User: The target is bacterial large ribosomal subunit protein uL23: MDLDQVIIKPVITEKSTLIRDKQNKYVFIVDKKADKISIYKAIKNMFNVSPLKINVINVGGKLKRVRYKYGFTSSFKKAVITLKKGDKIAIFEGV

The starting binder is a nanobody, numbered sequentially along its chain: DVQLVESGGGLVQPGGSLRLSCAASESISYYALLAWYRQGPGEQRELVAVIFRSGYTNYADSVKGRFTISRDNAKNMVYLLMSNLRPEDTAVYYCNRNSGGPWGQGTQVTVSS

Expert: All structures and binding outcomes here are computed predictions, not experimental measurements.

User: What does A32I+N98T do to the starting binder?

Expert: It is predicted to destabilize the complex. In CDR1, A32 shares a backbone hydrogen bond with target D4, while N98 in CDR3 rests against target N45. The variant cannot be placed reliably, so neither substitution can be singled out. The start remains the reference, the best design so far.

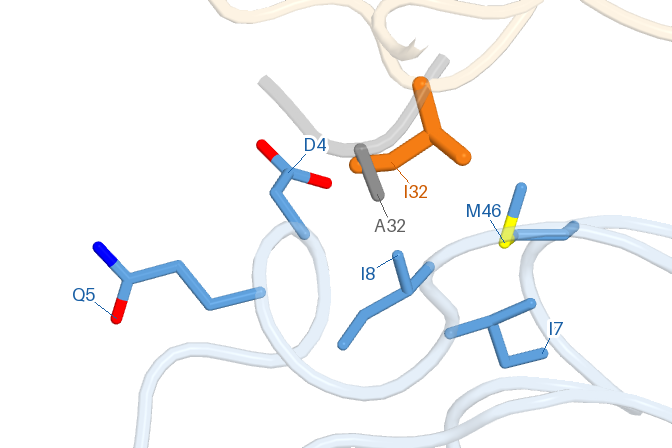
A32I near target D4 and M46, with the old side chain gray, the new one orange and target residues blue. Only one of the repeated predictions is pictured each time, with dashes for its possible hydrogen bonds; the description keeps to bonds found in a majority of the models.

User: And L33M+G100Y?

Expert: This pair is predicted to stabilize the complex greatly, and becomes the reference. M33 in CDR1 keeps leucine's contacts with target M46 and F47. In CDR3, G100 only grazes target N45, whereas Y100 hydrogen-bonds to its backbone and lies against N45, M46, F47 and N48. The ring plausibly covers unused surface, though this step cannot divide the credit.

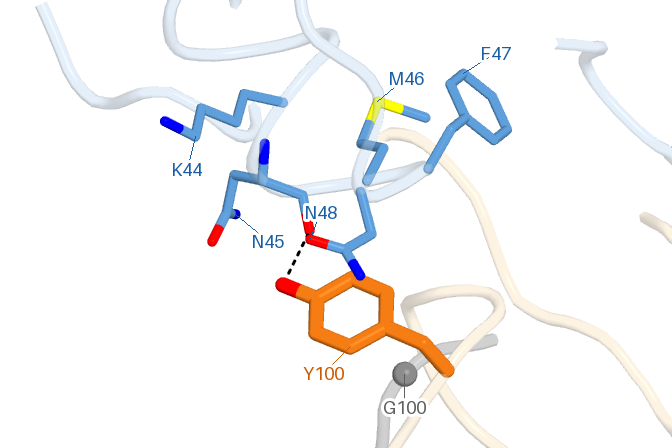
G100Y beside target K44 through N48.

User: What about S54T+Y100K?

Expert: The prediction is a less stable complex, so the reference stands. T54 in CDR2 still touches target K9 but loses serine's hydrogen bond to the target I8 backbone. K100 retains only contact with target N45, without the hydrogen bond. Either loss could matter.

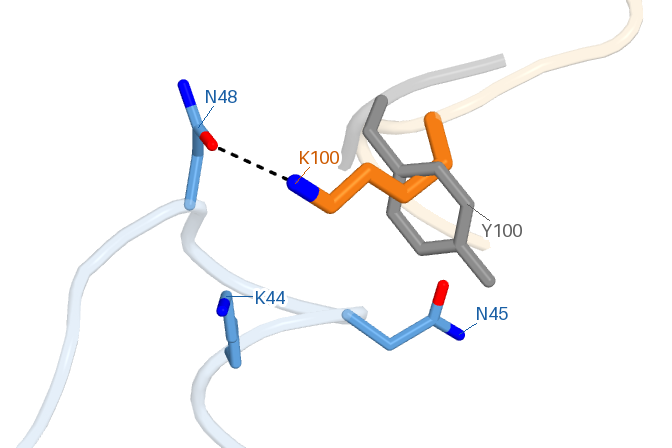
Y100K near target K44, N45 and N48.

User: How does F52K+Y56A fare?

Expert: It is predicted to destabilize the complex severely, and is dropped. These CDR2 rings cover the target's strand and nearby loops: F52 meets K9, P10 and I91, and Y56 meets P10 and I12. No dependable binding arrangement emerges, perhaps because so much nonpolar surface is removed.

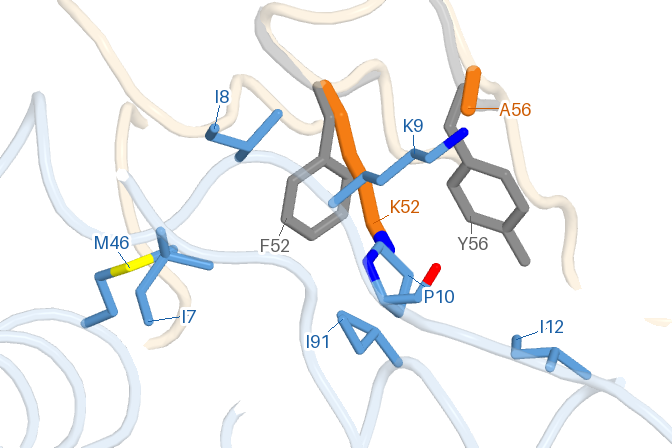
F52K+Y56A near target K9, P10, I12 and I91.

User: What happens with A32L?

Expert: A large destabilization is predicted, so alanine stays. Leucine reaches target I7 and I8 but gives up the contact and backbone hydrogen bond with target D4. Binder S99 also loses its hydrogen bonding to target M46. The extra bulk probably shifts how the loops sit.

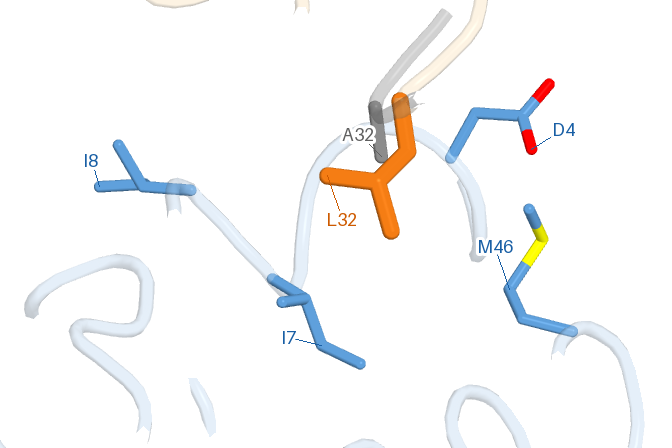
A32L among target D4, I7, I8 and M46.

User: And Y56R?

Expert: This is also predicted to destabilize the complex sharply, and is set aside. Tyrosine lies against target P10 and I12; with arginine, the binder's placement is uncertain. A flexible, charged chain seems a poor substitute for a ring on these nonpolar residues.

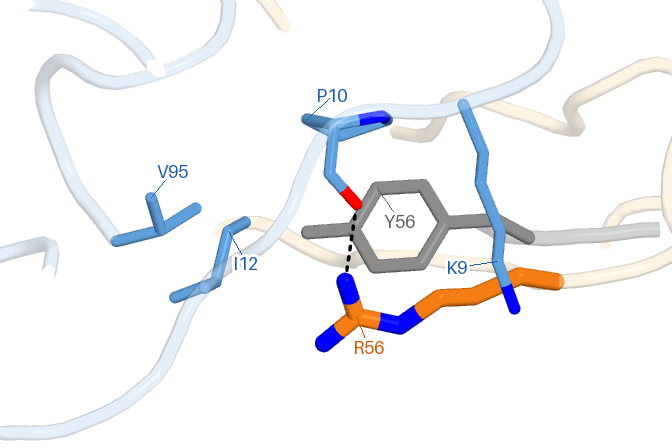
Y56R near target K9, P10 and I12.

User: What does Y30G do?

Expert: It is predicted to stabilize the complex, giving a new reference. This CDR1 position trades its contact with target Q5 for a faint touch on D4. Meanwhile, binder R53 gains a hydrogen bond to the target D4 backbone, and binder Y56 takes over from S54 against target K9. Glycine may give the loops freedom to settle.

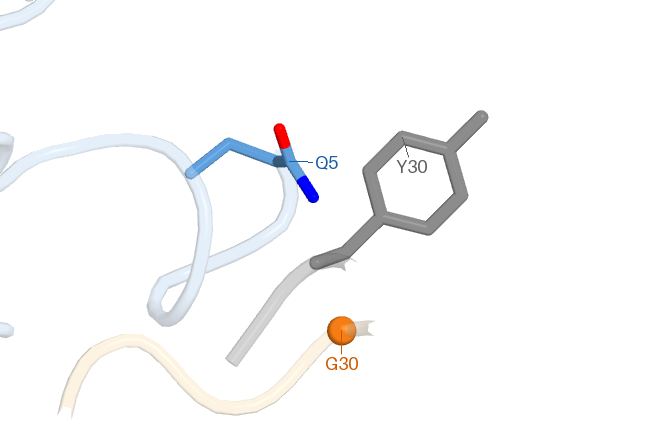
Y30G beside target Q5.

User: How about N98H?

Expert: Predicted stability is essentially unchanged, and N98 stays. Both side chains rest against target M46, so the imidazole ring appears to add little.

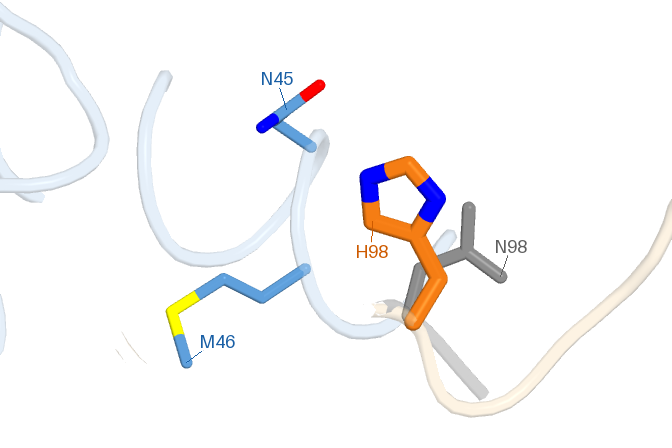
N98H near target N45 and M46.

User: And Y100T?

Expert: The complex is predicted to be far less stable, so the reference holds. Threonine touches and hydrogen-bonds to target N45, but loses the bond to its backbone and the contacts with M46, F47 and N48. As a lone substitution, it shows that tyrosine matters here, probably through its reach.

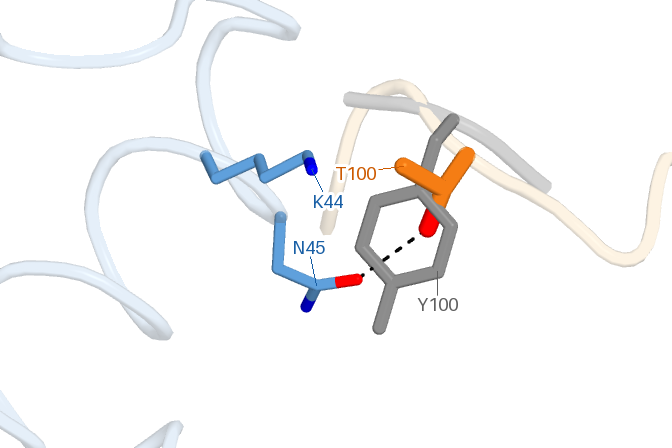
Y100T near target K44 and N45.

User: What comes of M33Y+R53E?

Expert: The pair is predicted to destabilize the complex heavily, and is discarded. M33 sits against target M46 and F47, and R53 in CDR2 bonds to the target D4 backbone. The variant has no reliable placement. Tyrosine might crowd its site, or glutamate might be repelled by the acidic D4.

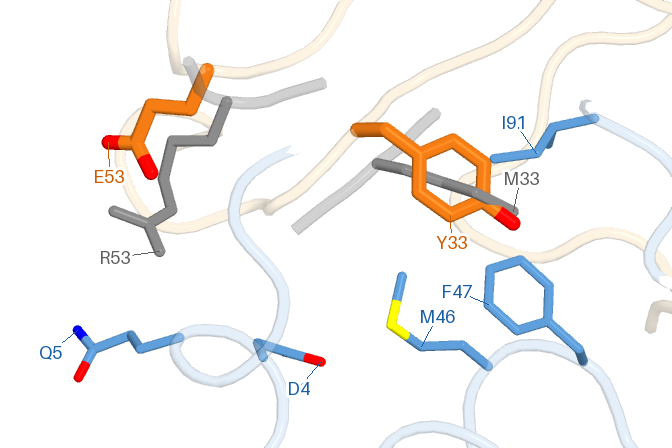
M33Y+R53E near target D4, Q5, M46 and F47.

User: What about G30W+M33L?

Expert: Strong destabilization is predicted, and neither is kept. W30 contacts target Q5, as tyrosine did, and binder R53 loses its bond to target D4. L33 touches the same target M46 and F47 as methionine. This fits a cost for bulk at position 30, but leucine may contribute too.

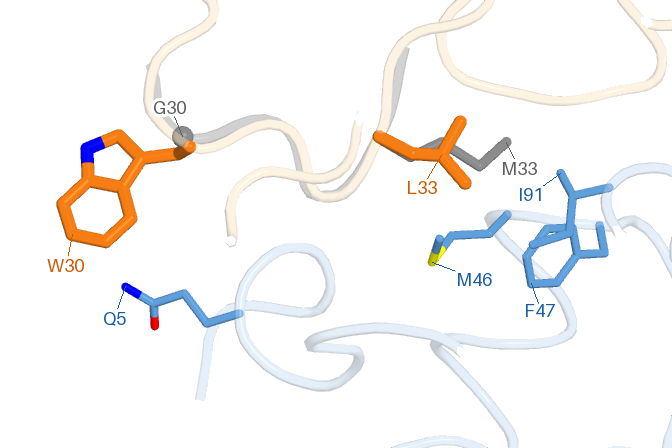
G30W+M33L near target Q5, M46 and F47.

User: And V50I+S54G?

Expert: These CDR2 substitutions are predicted to destabilize the complex markedly, leaving the reference in place. I50 meets target I91 just as valine does. G54 hydrogen-bonds to target I8 through its backbone but no longer nestles against it, and binder A32 leaves target M46. These modest shifts do not readily explain so large an effect.

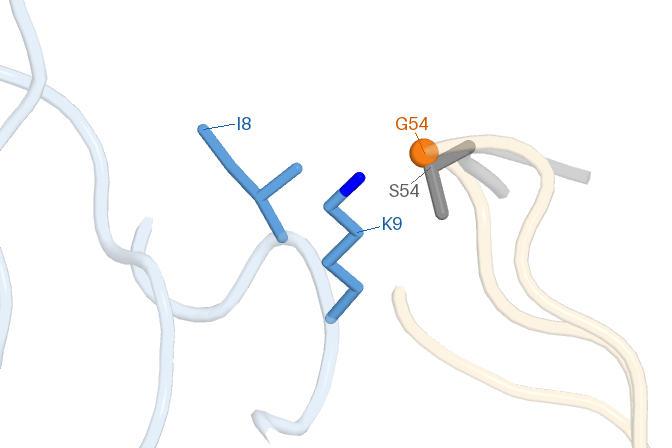
S54G beside target I8 and K9.

User: How does F52S+S99T turn out?

Expert: It is predicted to be strongly destabilizing, with no trustworthy model of the complex, and is not retained. Serine removes the ring that covers target K9, P10 and I91, while threonine adds a branch where CDR3's backbone bonds to target M46. Their effects cannot be separated.

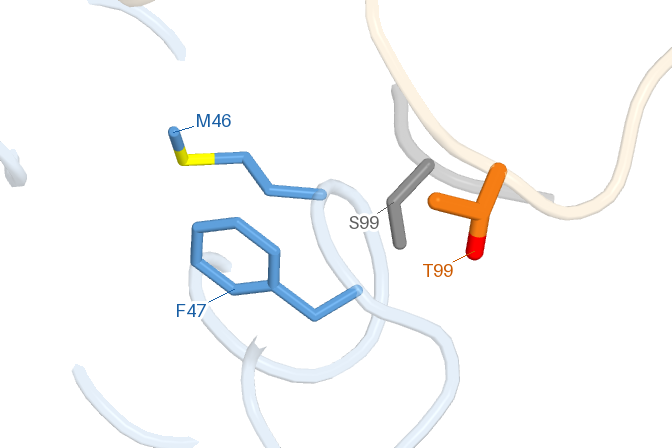
S99T near target M46 and F47.

User: What does Y100N do?

Expert: It is predicted to destabilize the complex substantially, so tyrosine stays. Asparagine hydrogen-bonds to target N45, including its backbone, yet lacks the ring's close fit along N45 through N48. Hydrogen bonding alone apparently cannot replace that coverage.

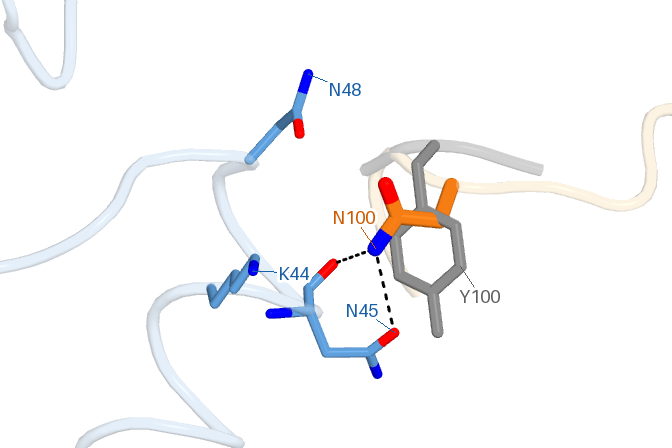
Y100N near target K44, N45 and N48.

User: And G30N+F52Y?

Expert: A much less stable complex is predicted, and the reference is unchanged. Like glycine, N30 scarcely reaches target D4. Y52 keeps target K9 and P10 but loses I91. Its hydroxyl may suit that nonpolar spot poorly, though giving up glycine could also be costly.

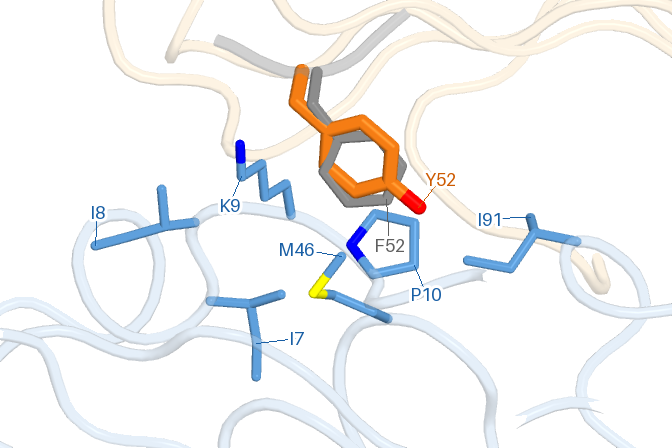
F52Y near target K9, P10 and I91.

User: What about F52Q+Y56L?

Expert: This pair is predicted to destabilize the complex greatly, and is left behind. Both rings over target K9 and P10 are gone, and the binder cannot be positioned with confidence. Flat aromatic faces may suit this strand better than an amide and a branched chain.

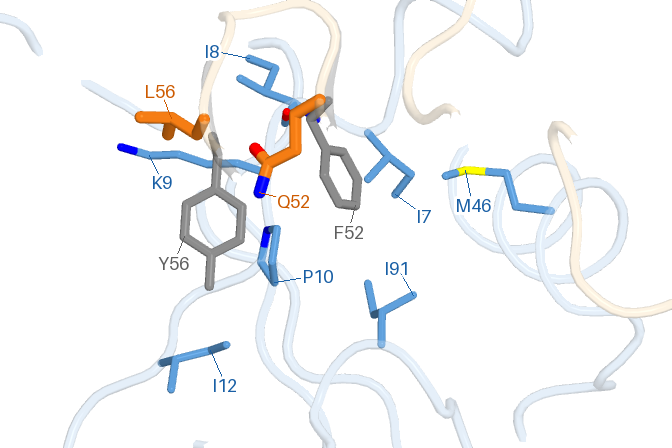
F52Q+Y56L near target K9, P10, I12 and I91.

User: How does R53Y+S54H do?

Expert: The predictions show pronounced destabilization, so neither carries forward. Y53 loses arginine's bond to the target D4 backbone and finds no lasting partner. H54 only brushes target I8, without serine's hydrogen bond. Binder Y100 also loses its bond to target N45, suggesting that the disturbance spreads.

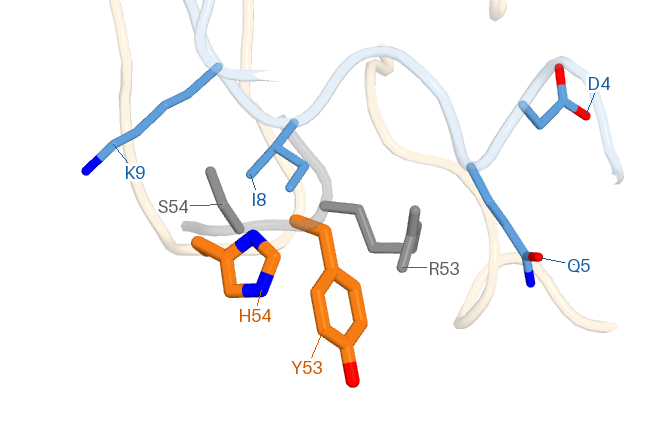
R53Y+S54H near target D4, Q5, I8 and K9.

User: And Y31I+S99D?

Expert: Together they are predicted to stabilize the complex greatly, and the variant becomes the reference. Position 31 in CDR1 hardly touches target D4 before or after. D99 keeps the backbone bond with target M46, adds contacts with F47 and A90, and hydrogen-bonds to the A90 backbone. Binder M33 now reaches target I91, and framework D61 meets target V95. Aspartate may tie the target's helices together, but its effect is not isolated from that of I31.

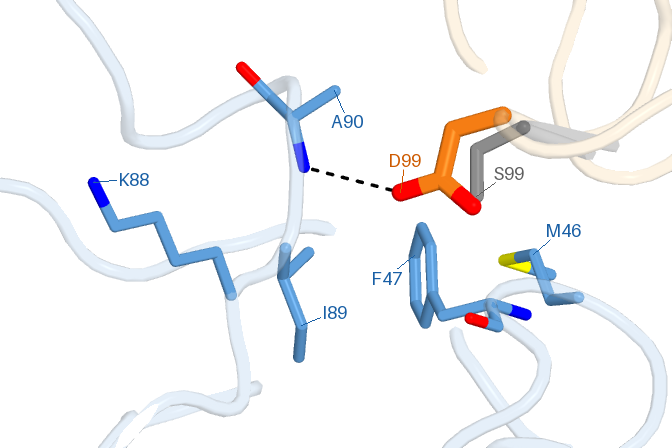
S99D near target M46, F47 and A90.

User: What does Y59F do?

Expert: It is predicted to leave stability about the same, so Y59 stays. Either ring at this CDR2 position only skims target V95, so the hydroxyl probably matters little.

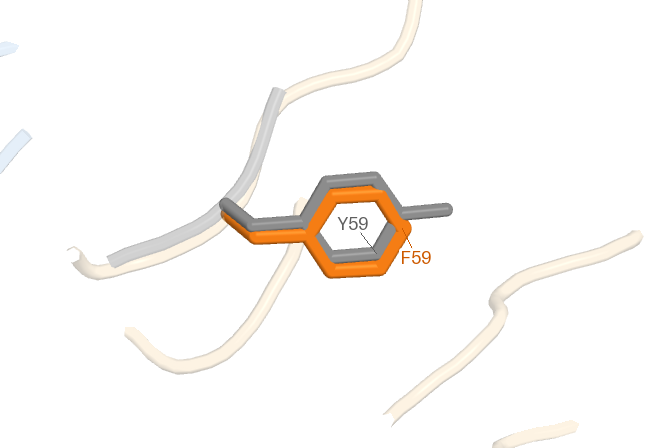
Y59F, with no target residue close enough to be drawn.

User: Which design is best overall, and what does this target want?

Expert: The best carries Y30G+Y31I+L33M+S99D+G100Y. It is predicted to form a far more stable complex than the start, with a confidently modelled interface: DVQLVESGGGLVQPGGSLRLSCAASESISGIAMLAWYRQGPGEQRELVAVIFRSGYTNYADSVKGRFTISRDNAKNMVYLLMSNLRPEDTAVYYCNRNDYGPWGQGTQVTVSS

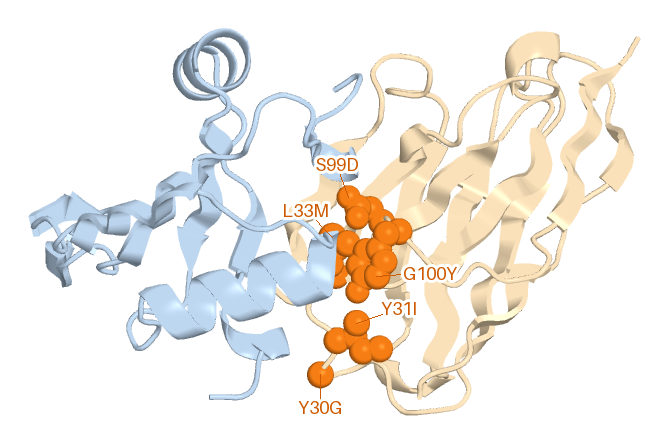
The whole final complex, with the target pale blue, the binder pale orange and side chains that differ from the start as orange spheres.

The predictions favor nonpolar coverage anchored by hydrogen bonds to the target's backbone. Binder Y100 supplies a broad ring along target N45 through N48, and F52 and Y56 supply rings over target K9 and P10. Binder M33, L47, V50 and F52 gather around target I91, although L47 is never varied.

Among the polar contacts, binder R53 and S54 bond to the backbones of target D4 and I8, and the unvaried R97 forms a salt bridge with D4. Binder D99, introduced together with I31, links target M46 and A90.

The predictions also favor glycine at binder position 30 and a small alanine at 32, while H98 and F59 make little difference. They argue against bulk at 32, arginine at 56 and short polar side chains at 100. Replacing F52, R53 or S54 also looks unfavorable, though that evidence comes only from paired substitutions.